# A minibinder on the helical face of a Legionella DUF1311 protein

The binder covers a mostly helical surface of a DUF1311 domain-containing protein from Legionella, where exposed aromatic and aliphatic side chains lie among polar and positively charged ones. All the structures here are computed, and every outcome comes from a prediction about the interface rather than a measurement.

Target sequence: MSKWILLSGSFFLCLFSLSVHSHSFDKEQLVQRCQILHDELKELESHQYNGVCRHKLALAANKIFSAKIRIVYENYKGAKQDLSVSMNNMKFAEDISCVFKSEITKARMEAREIQRELN

Starting binder, 90 residues: QLIDIVAKIFKKKKFKDKEDMKRFLEAMKDEAEELYYEAEENGDDDAADELEDLMTLIDLFIDMFFNDAEGDKSPEEIKEIFIDIMEEFQ

Predicted complex (target, then binder):
């Protein structure tokens, strides 16, 4: 008798806990990931001697900051749009072989993972 | 830096309504864009970078509070949020 009650209680608590975790992506974690990504893109920008490369990475970094702020204010559609624009600018920088191309690719992949988490 | 100067100007400015604030932001973006092209032409990378940062923040503010239908905040509430965001942008 007590085994059945305990199993039922544990089962509901586990399901409730899992549901809460499943339905609420960690907003603060995504905000922090955007901050780290922004700082990384500013660092990559600072190493560019080509003006087009610097401009593309600056714009990509600024769009990550914009996405961060929109996540804070729960505008997830707008944040996903900002992430897409950021990725397009990073892809452009990769395609013209900007300095630290492989690190730019890693940054673009991180932006894609953040965007995927917002779905 | 330019963002700090703009934040101080915004703090002192009084807006009649949200439309007045939007017009102010759009005018500031137009001026920033003109100065951006001038900085690019002169090879002033530092000025161009600061102006691009400002234009990005203005676009964010317009989209968040005027285009995305943020309807229940007062102009003063929006202004305080703009100032907070500008101060966080470092």
């Amino acid at each position: 008798m007590s085994k059945w009650i305990l199993l039922s209680g544990s089962f509901f608590l586990c399901l409730f806990s899992l549901s809460v975790h499943s339905h609420s992506f960690d907003k603060e974690q995504l905000v922090q990931r955007c901050q780290i990504l922004h700082d990384e893109l500013k660092e990559l920008e600072s190493h560019q001697y080509n003006g087009v490369c610097r401009h593309k990475l600056a714009l990509a970094a600024n769009k990550i900051f914009s996405a961060k702020i929109r996540i804070v204010y729960e505008n997830y559609k707008g944040a996903k749009q900002d992430l897409s624009v950021s990725m397009n600018n990073m892809k452009f920088a990769e395609d013209i072989s900007c300095v630290f191309k492989s690190e730019i690719t890693k940054a673009r992949m991180e932006a894609r993972e953040i965007q995927r988490e917002l779905n | 830096q330019l963002i700090d100067i703009v934040a101080k100007i915004f703090k002192k400015k009084k807006f009649k309504d949200k439309e007045d604030m939007k017009r102010f932001l759009e005018a500031m973006k137009d001026e920033a864009e003109e100065l951006y092209y001038e900085a690019e032409e002169n090879g002033d990378d530092d000025a161009a970078d600061e102006l691009e940062d400002l234009m990005t923040l203005i676009d964010l503010f317009i989209d968040m509070f005027f285009n995305d239908a943020e309807g229940d905040k007062s102009p003063e509430e929006i202004k305080e949020i703009f100032i907070d965001i500008m101060e966080e942008f470092q």

The binder's third helix runs along this surface, from target Arg54 and His55, past Asn62, to Arg70 and Tyr73. Its fourth helix lies alongside, over target Phe65, Lys68 and Ile69. Each candidate makes substitutions in the running best, which at first is the starting binder.

## The patch around target Ile69

The first candidate combines Y36W, T56N and L60Y. Binder Tyr36, in helix 2, grazes target His55. In helix 3, Thr56 rests on target Asn62, and Leu60 lies against target Ser66, Ile69 and Arg70. Predicted binding is much weaker, and the binder can no longer be placed with confidence. A tyrosine may be too bulky for the leucine's site, but the three substitutions cannot be separated.

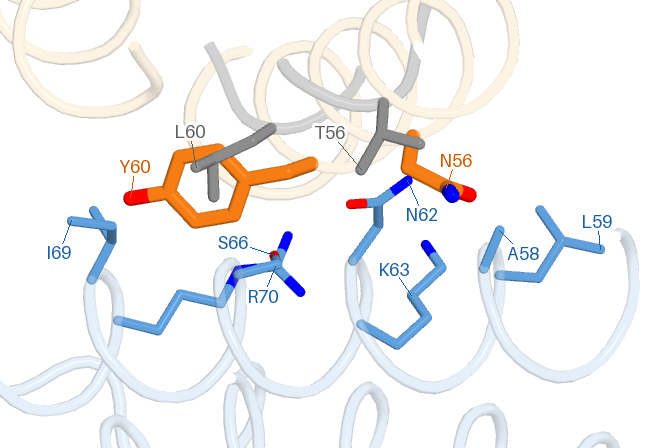
L60Y and T56N near target Asn62, Ser66, Ile69 and Arg70, with old side chains in gray, new ones in orange and target residues in blue. Each close-up shows one of several predicted models, with close polar atoms joined by dashes; a bond that most other predictions lack is treated as absent in the text.

I85Y changes a helix 4 isoleucine that sits against target Phe65 and Ile69. The predicted effect is negative, and no reliable pose emerges. This hydrophobic spot probably suits a compact aliphatic side chain better than a long ring tipped with a hydroxyl.

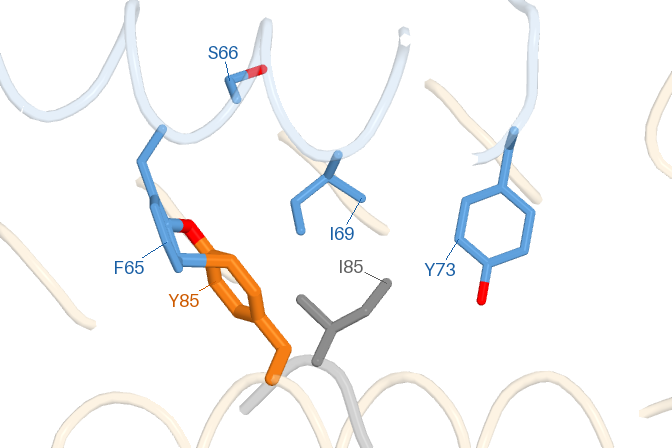
I85Y beside target Phe65, Ser66, Ile69 and Tyr73.

Near the end of helix 3, M64I replaces a methionine that touches target Ile69, Arg70 and Tyr73. Predicted binding is stronger, and this becomes the running best. Ile64 keeps the contacts with Arg70 and Tyr73. Binder Thr56 gains a hydrogen bond to target Asn62, the binder's own Phe65 meets target Tyr73, and binder Glu88 settles against target Phe65. Meanwhile, binder Asp45 loses its salt bridge to target Arg54, and binder Ile81 eases off Tyr73. The shorter, stiffer isoleucine may let the helices seat better.

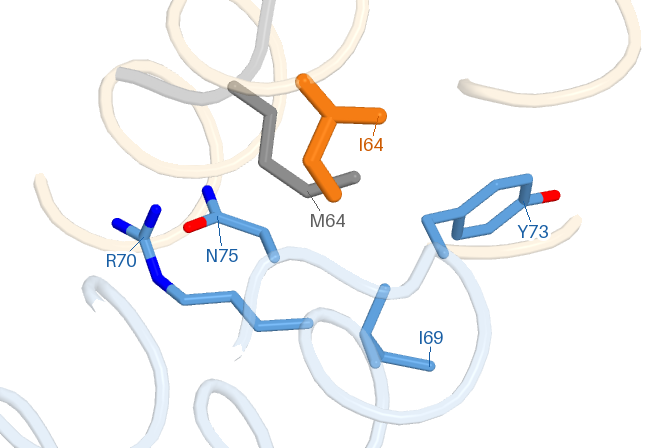
M64I among target Ile69, Arg70, Tyr73 and Asn75.

With Ile64 in place, L57M, L60A and F89A come together. Binder Leu57 and Phe89 both lean on target Phe65, while Leu60 covers target Ile69 and Arg70. The set is predicted to be very harmful and leaves no dependable pose. The two alanines remove much of the binder's hydrophobic contact surface, a likely cause, though no single substitution is isolated.

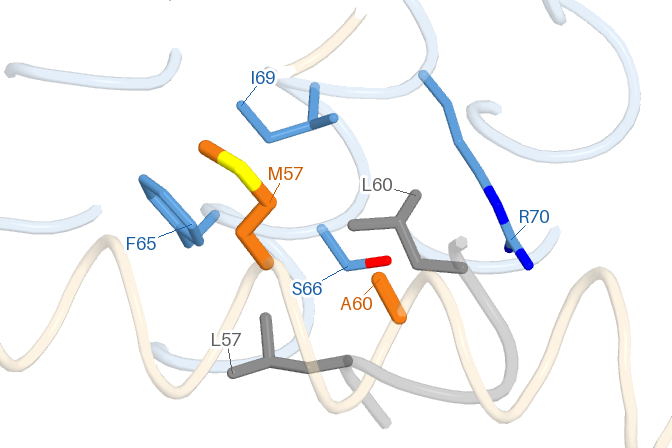
L60A and L57M opposite target Phe65, Ser66, Ile69 and Arg70.

## The binder's loop and the charged rim

The next candidate carries F10M in helix 1, with D68P and A69G in the loop between helices 3 and 4. Of the old residues, only Asp68 reaches the target, brushing Asn75. Predicted binding is weaker. None of the new residues makes a lasting contact, and binder Thr56 loses its hydrogen bond to target Asn62. Any effect is probably indirect, through the loop's shape or the binder's internal packing.

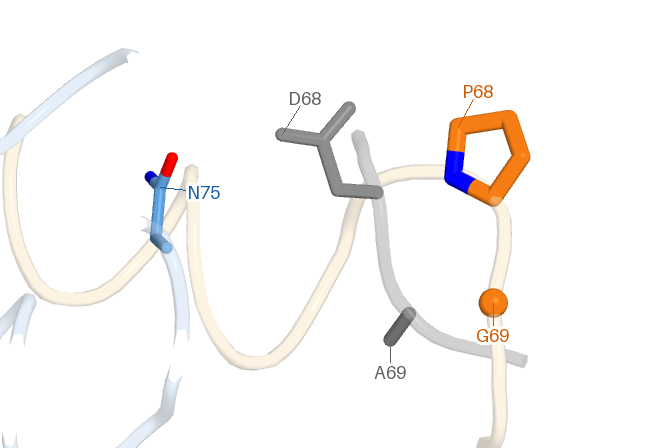
D68P and A69G near target Asn75.

E52Q, I81A and E88A span both contact helices. Binder Glu52 lies against target Leu59, Ile81 skims target Tyr73, and Glu88 rests on target Phe65 while forming a salt bridge with Lys68. The predicted effect is negative. Gln52 only grazes target His55 and Leu59, Ala81 stays marginal, and Ala88 keeps Phe65 but cannot pair with Lys68. Binder Thr56 also leaves target Asn62. Removing two carboxylates opposite a basic surface plausibly contributes.

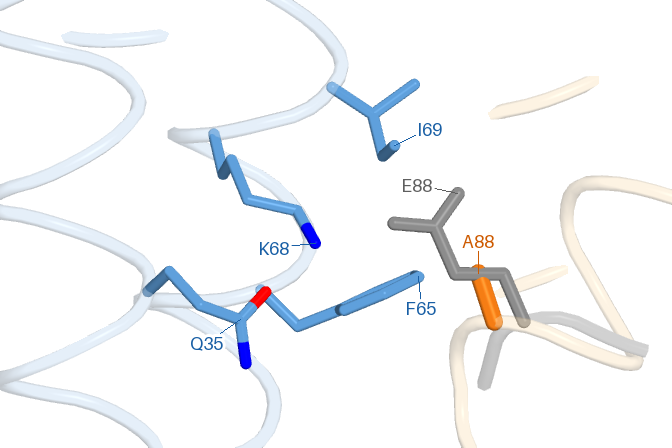
E88A beside target Gln35, Phe65, Lys68 and Ile69.

A69G now appears alone, at a loop alanine with no sustained target contact. It is predicted to be harmful. The glycine makes no steady contact either, so the interface offers no explanation, although a more flexible loop could cost more to order.

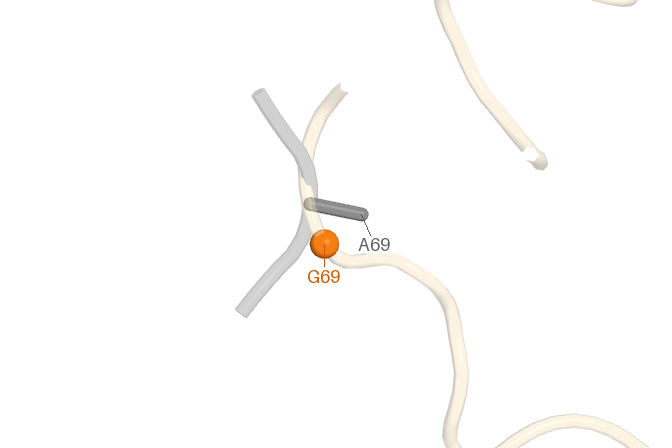
A69G, with no target residue close enough to be drawn.

E52K, D59E and F65R all fall in helix 3, where Glu52 touches target Leu59, Asp59 just reaches target Arg70, and the binder's Phe65 lies on target Tyr73. Predicted binding is far weaker. Lys52 still touches Leu59, Glu59 brushes target Lys63 and Arg70, and Arg65 hardly meets Tyr73, though binder Asp45 regains its salt bridge to target Arg54. Added positive charge near a basic face and lost aromatic packing are both reasonable suspects.

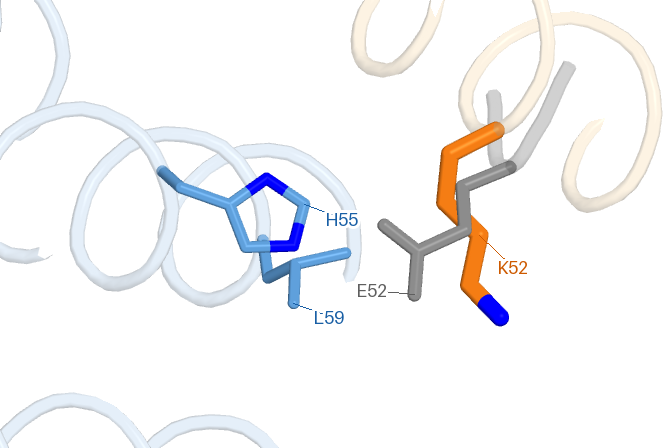
E52K next to target His55 and Leu59.

## Around target Phe65

L57M, I64T and F89Q alter the binder leucine and phenylalanine that touch target Phe65, along with the isoleucine against target Arg70 and Tyr73. The predicted effect is strongly negative, with no trustworthy placement of the binder. Threonine and glutamine bring polar groups to formerly hydrophobic positions, and burying them may be costly, but each substitution's share is unknown.

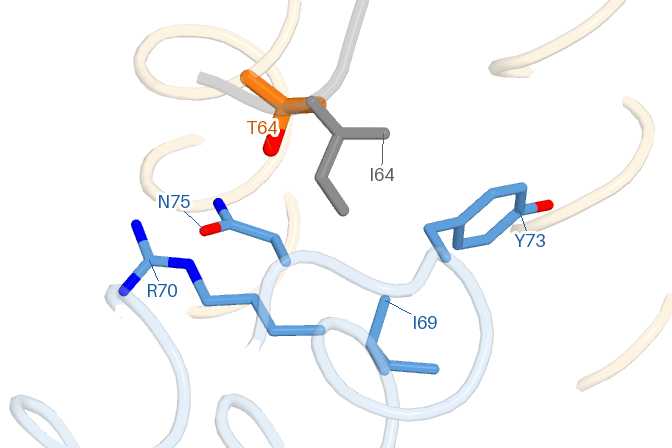
I64T with target Ile69, Arg70, Tyr73 and Asn75.

In helix 4, I83V is paired with E88A. Ile83 has no regular target partner, whereas Glu88 engages target Phe65 and Lys68. The pair is predicted to be very harmful. The salt bridge disappears, Ala88 scarcely reaches Phe65, and the binder shifts. Its Ile81 moves onto target Tyr73, its Thr56 loses the hydrogen bond to target Asn62, and its Leu57 leaves target Phe65. Both candidates with E88A fare worse, suggesting that the salt bridge helps position this helix, although Val83 could also loosen the binder's core.

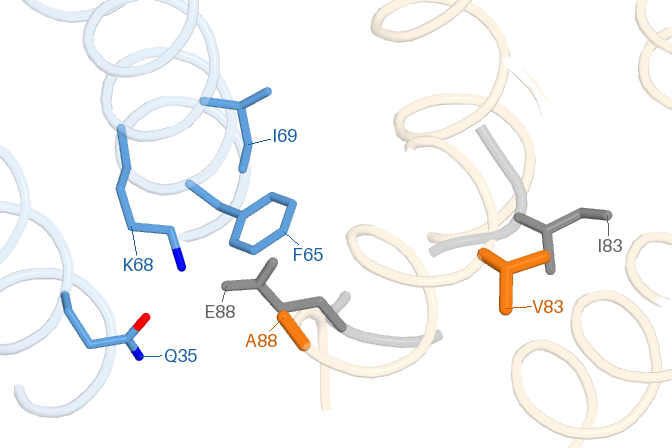
E88A and I83V, shown with target Gln35, Phe65, Lys68 and Ile69.

L57Q changes only the helix 3 leucine that leans on target Phe65. Predicted binding is much weaker, and no convincing pose remains. Glutamine is similar in size but polar, so this position seems to need hydrophobicity, whether for covering the target or for holding the binder's helices together.

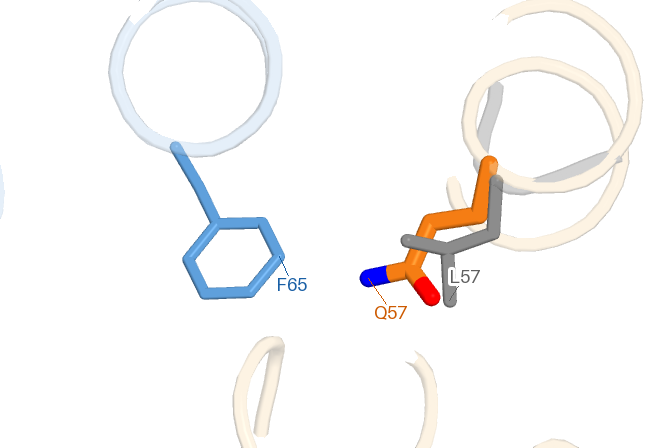
L57Q beside target Phe65, with the variant laid onto the earlier design's pose.

## The two ends, at target His55 and Tyr73

The running best still carries only M64I when D49E, F66P and A69G are added. Binder Asp49, in helix 3, hydrogen-bonds to target His55, while loop residues Phe66 and Ala69 have no steady target contact. The predicted effect is positive, and all three are carried forward. Glu49 now lies against His55, and Pro66 and Gly69 stay off the target. Binder Phe89 gains contact with target Asn62, while binder Thr56 loses Asn62 and binder Leu57 loses target Phe65. Because A69G alone is unfavorable, the gain probably comes from glutamate's longer reach, from the proline reshaping the loop, or from the combination.

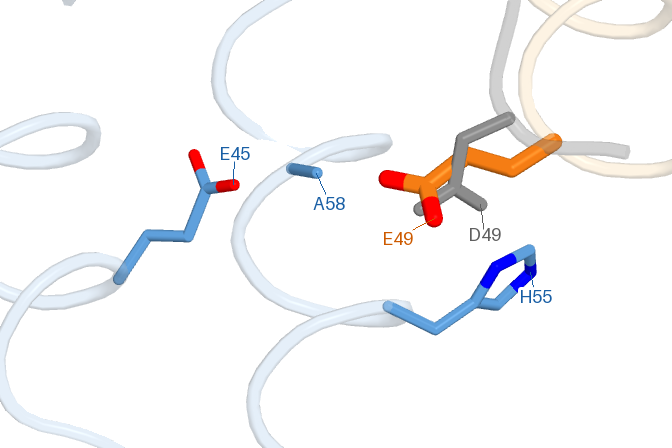
D49E near target Glu45, His55 and Ala58.

N67S and I81A follow, replacing a loop asparagine without a stable target contact and the helix 4 isoleucine that skims target Tyr73. They are predicted to be helpful, and both join the running best. Their own contacts look unchanged. Farther away, binder Glu49 gains a salt bridge to target Lys42 and touches target Ala58, and binder Thr56 recovers its hydrogen bond to target Asn62. Binder Asp63 loses a hydrogen bond to target Asn75, and binder Phe89 leaves Asn62. A small reseating is possible, but the local contacts do not explain the gain.

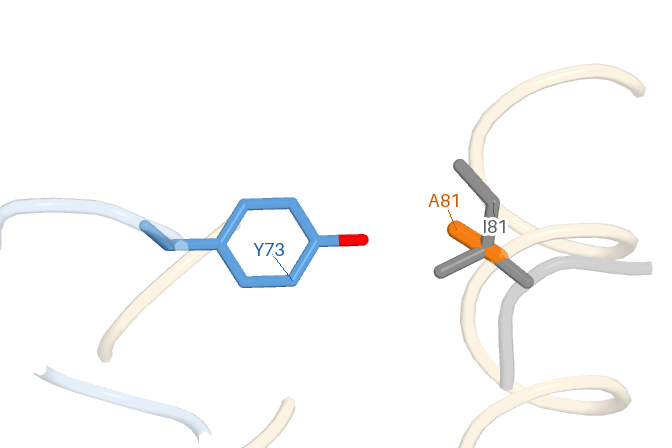
I81A beside target Tyr73.

M21L, in helix 2, arrives with the loop substitutions D68P and E70L. None of the old residues holds a target contact in the running best. Predicted binding is stronger, and all three are kept. Leu70 now presses against target Tyr73, while Leu21 and Pro68 remain outside the interface. Binder Thr56 lies against target Lys63 and hydrogen-bonds to it. Binder Glu49 returns to target His55, leaving target Lys42, Ala58 and the like-charged Glu45. Leucine covering the tyrosine ring is the most direct explanation, though it is never tested alone.

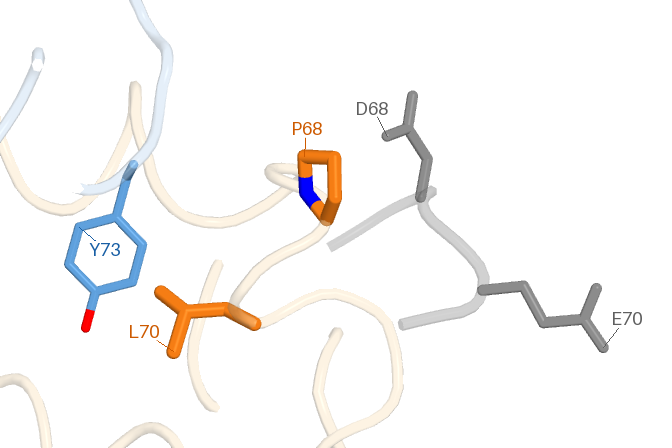
E70L and D68P near target Tyr73, with the old binder laid onto the new pose.

Another candidate makes T56E, I64L and S67D. Binder Thr56 hydrogen-bonds to target Lys63, Ile64 touches target Arg70 and Tyr73, and Ser67 by now also rests on Tyr73. The predicted effect is strongly negative. Glu56 hydrogen-bonds to target Asn62 instead, Leu64 keeps only Tyr73, and Asp67 loses contact. Target His55 also loses its packing with binder Glu49 and its hydrogen bond with binder Glu52. Extra negative charge apparently cannot make up for a poorer fit at both ends.

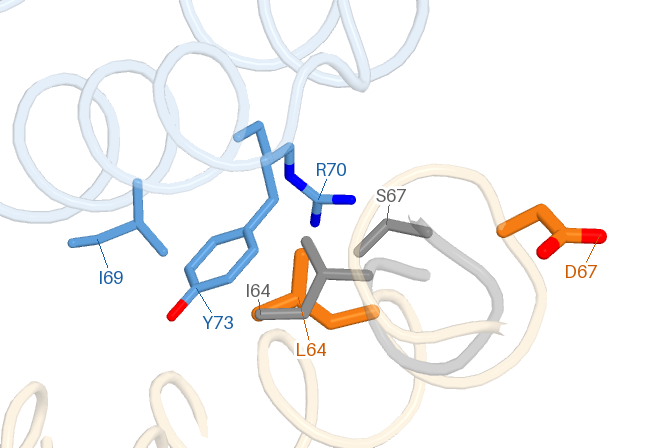
I64L and S67D with target Ile69, Arg70 and Tyr73.

E49Q, D53Y and L70Y also reach both ends. Binder Glu49 here forms a salt bridge with target Arg54 and lies on His55, Asp53 hydrogen-bonds to target Asn62, and Leu70 covers target Tyr73. Predicted binding is far weaker. Gln49 keeps His55 without the salt bridge, Tyr53 trades the hydrogen bond for packing against target Ala58 and Asn62, and Tyr70 still meets Tyr73. Binder Thr56 loses its hydrogen bond to target Lys63. The lost polar interactions probably outweigh whatever the rings add.

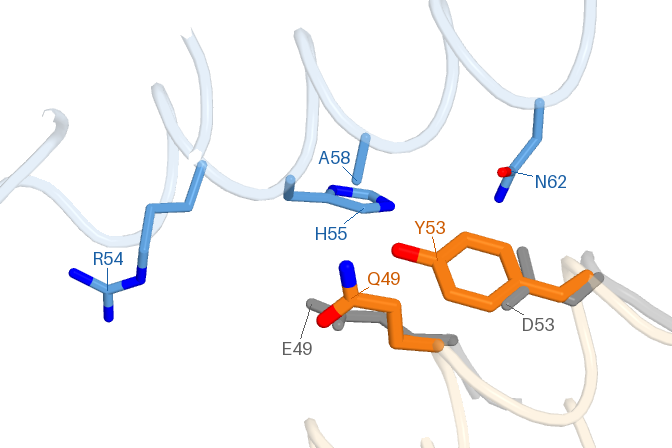
E49Q and D53Y opposite target Arg54, His55, Ala58 and Asn62.

## The whole interface

The overall best design carries M21L, D49E, M64I, F66P, N67S, D68P, A69G, E70L and I81A. Its predicted binding is much stronger than the starting binder's, and its interface is modelled with confidence.

Its sequence: QLIDIVAKIFKKKKFKDKEDLKRFLEAMKDEAEELYYEAEENGDDDAAEELEDLMTLIDLFIDIFPSPGLGDKSPEEIKEAFIDIMEEFQ

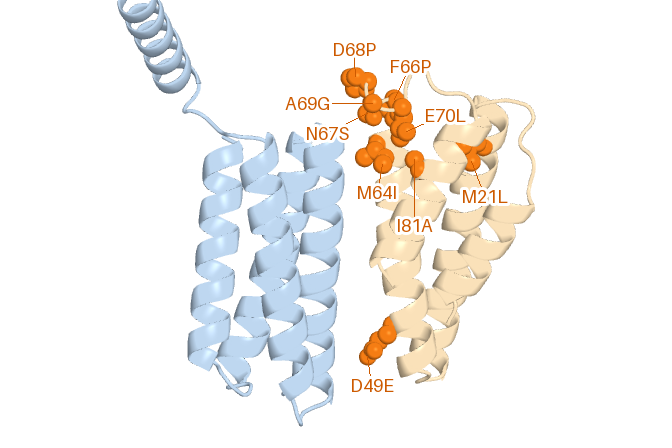
The whole complex, with the target in pale blue, the binder in pale orange and side chains that differ from the start as orange spheres.

The predictions favor hydrophobic cover along target Phe65, Ile69 and Tyr73. Binder Leu60, Ile85 and Phe89 supply it over the first two, while Ile64 and Leu70, joined by the small Ser67, meet Tyr73. Single substitutions give the firmest evidence, favoring isoleucine over methionine at binder position 64, isoleucine over tyrosine at 85, and leucine over glutamine at 57, even though Leu57 ends without a steady target contact.

Around that patch, the predictions favor acidic and small polar side chains. Binder Glu49, Asp63 and Glu88 pair with target Arg54, Arg70 and Lys68, respectively, and binder Glu52, Asp53 and Thr56 hydrogen-bond to target His55, Asn62 and Lys63. Mostly on the evidence of combined substitutions, the predictions argue against removing the acids at binder positions 49, 52, 53 and 88, adding positive charge along helix 3, placing tyrosine at 60 or 85, and turning the central hydrophobic residues into alanine or polar side chains.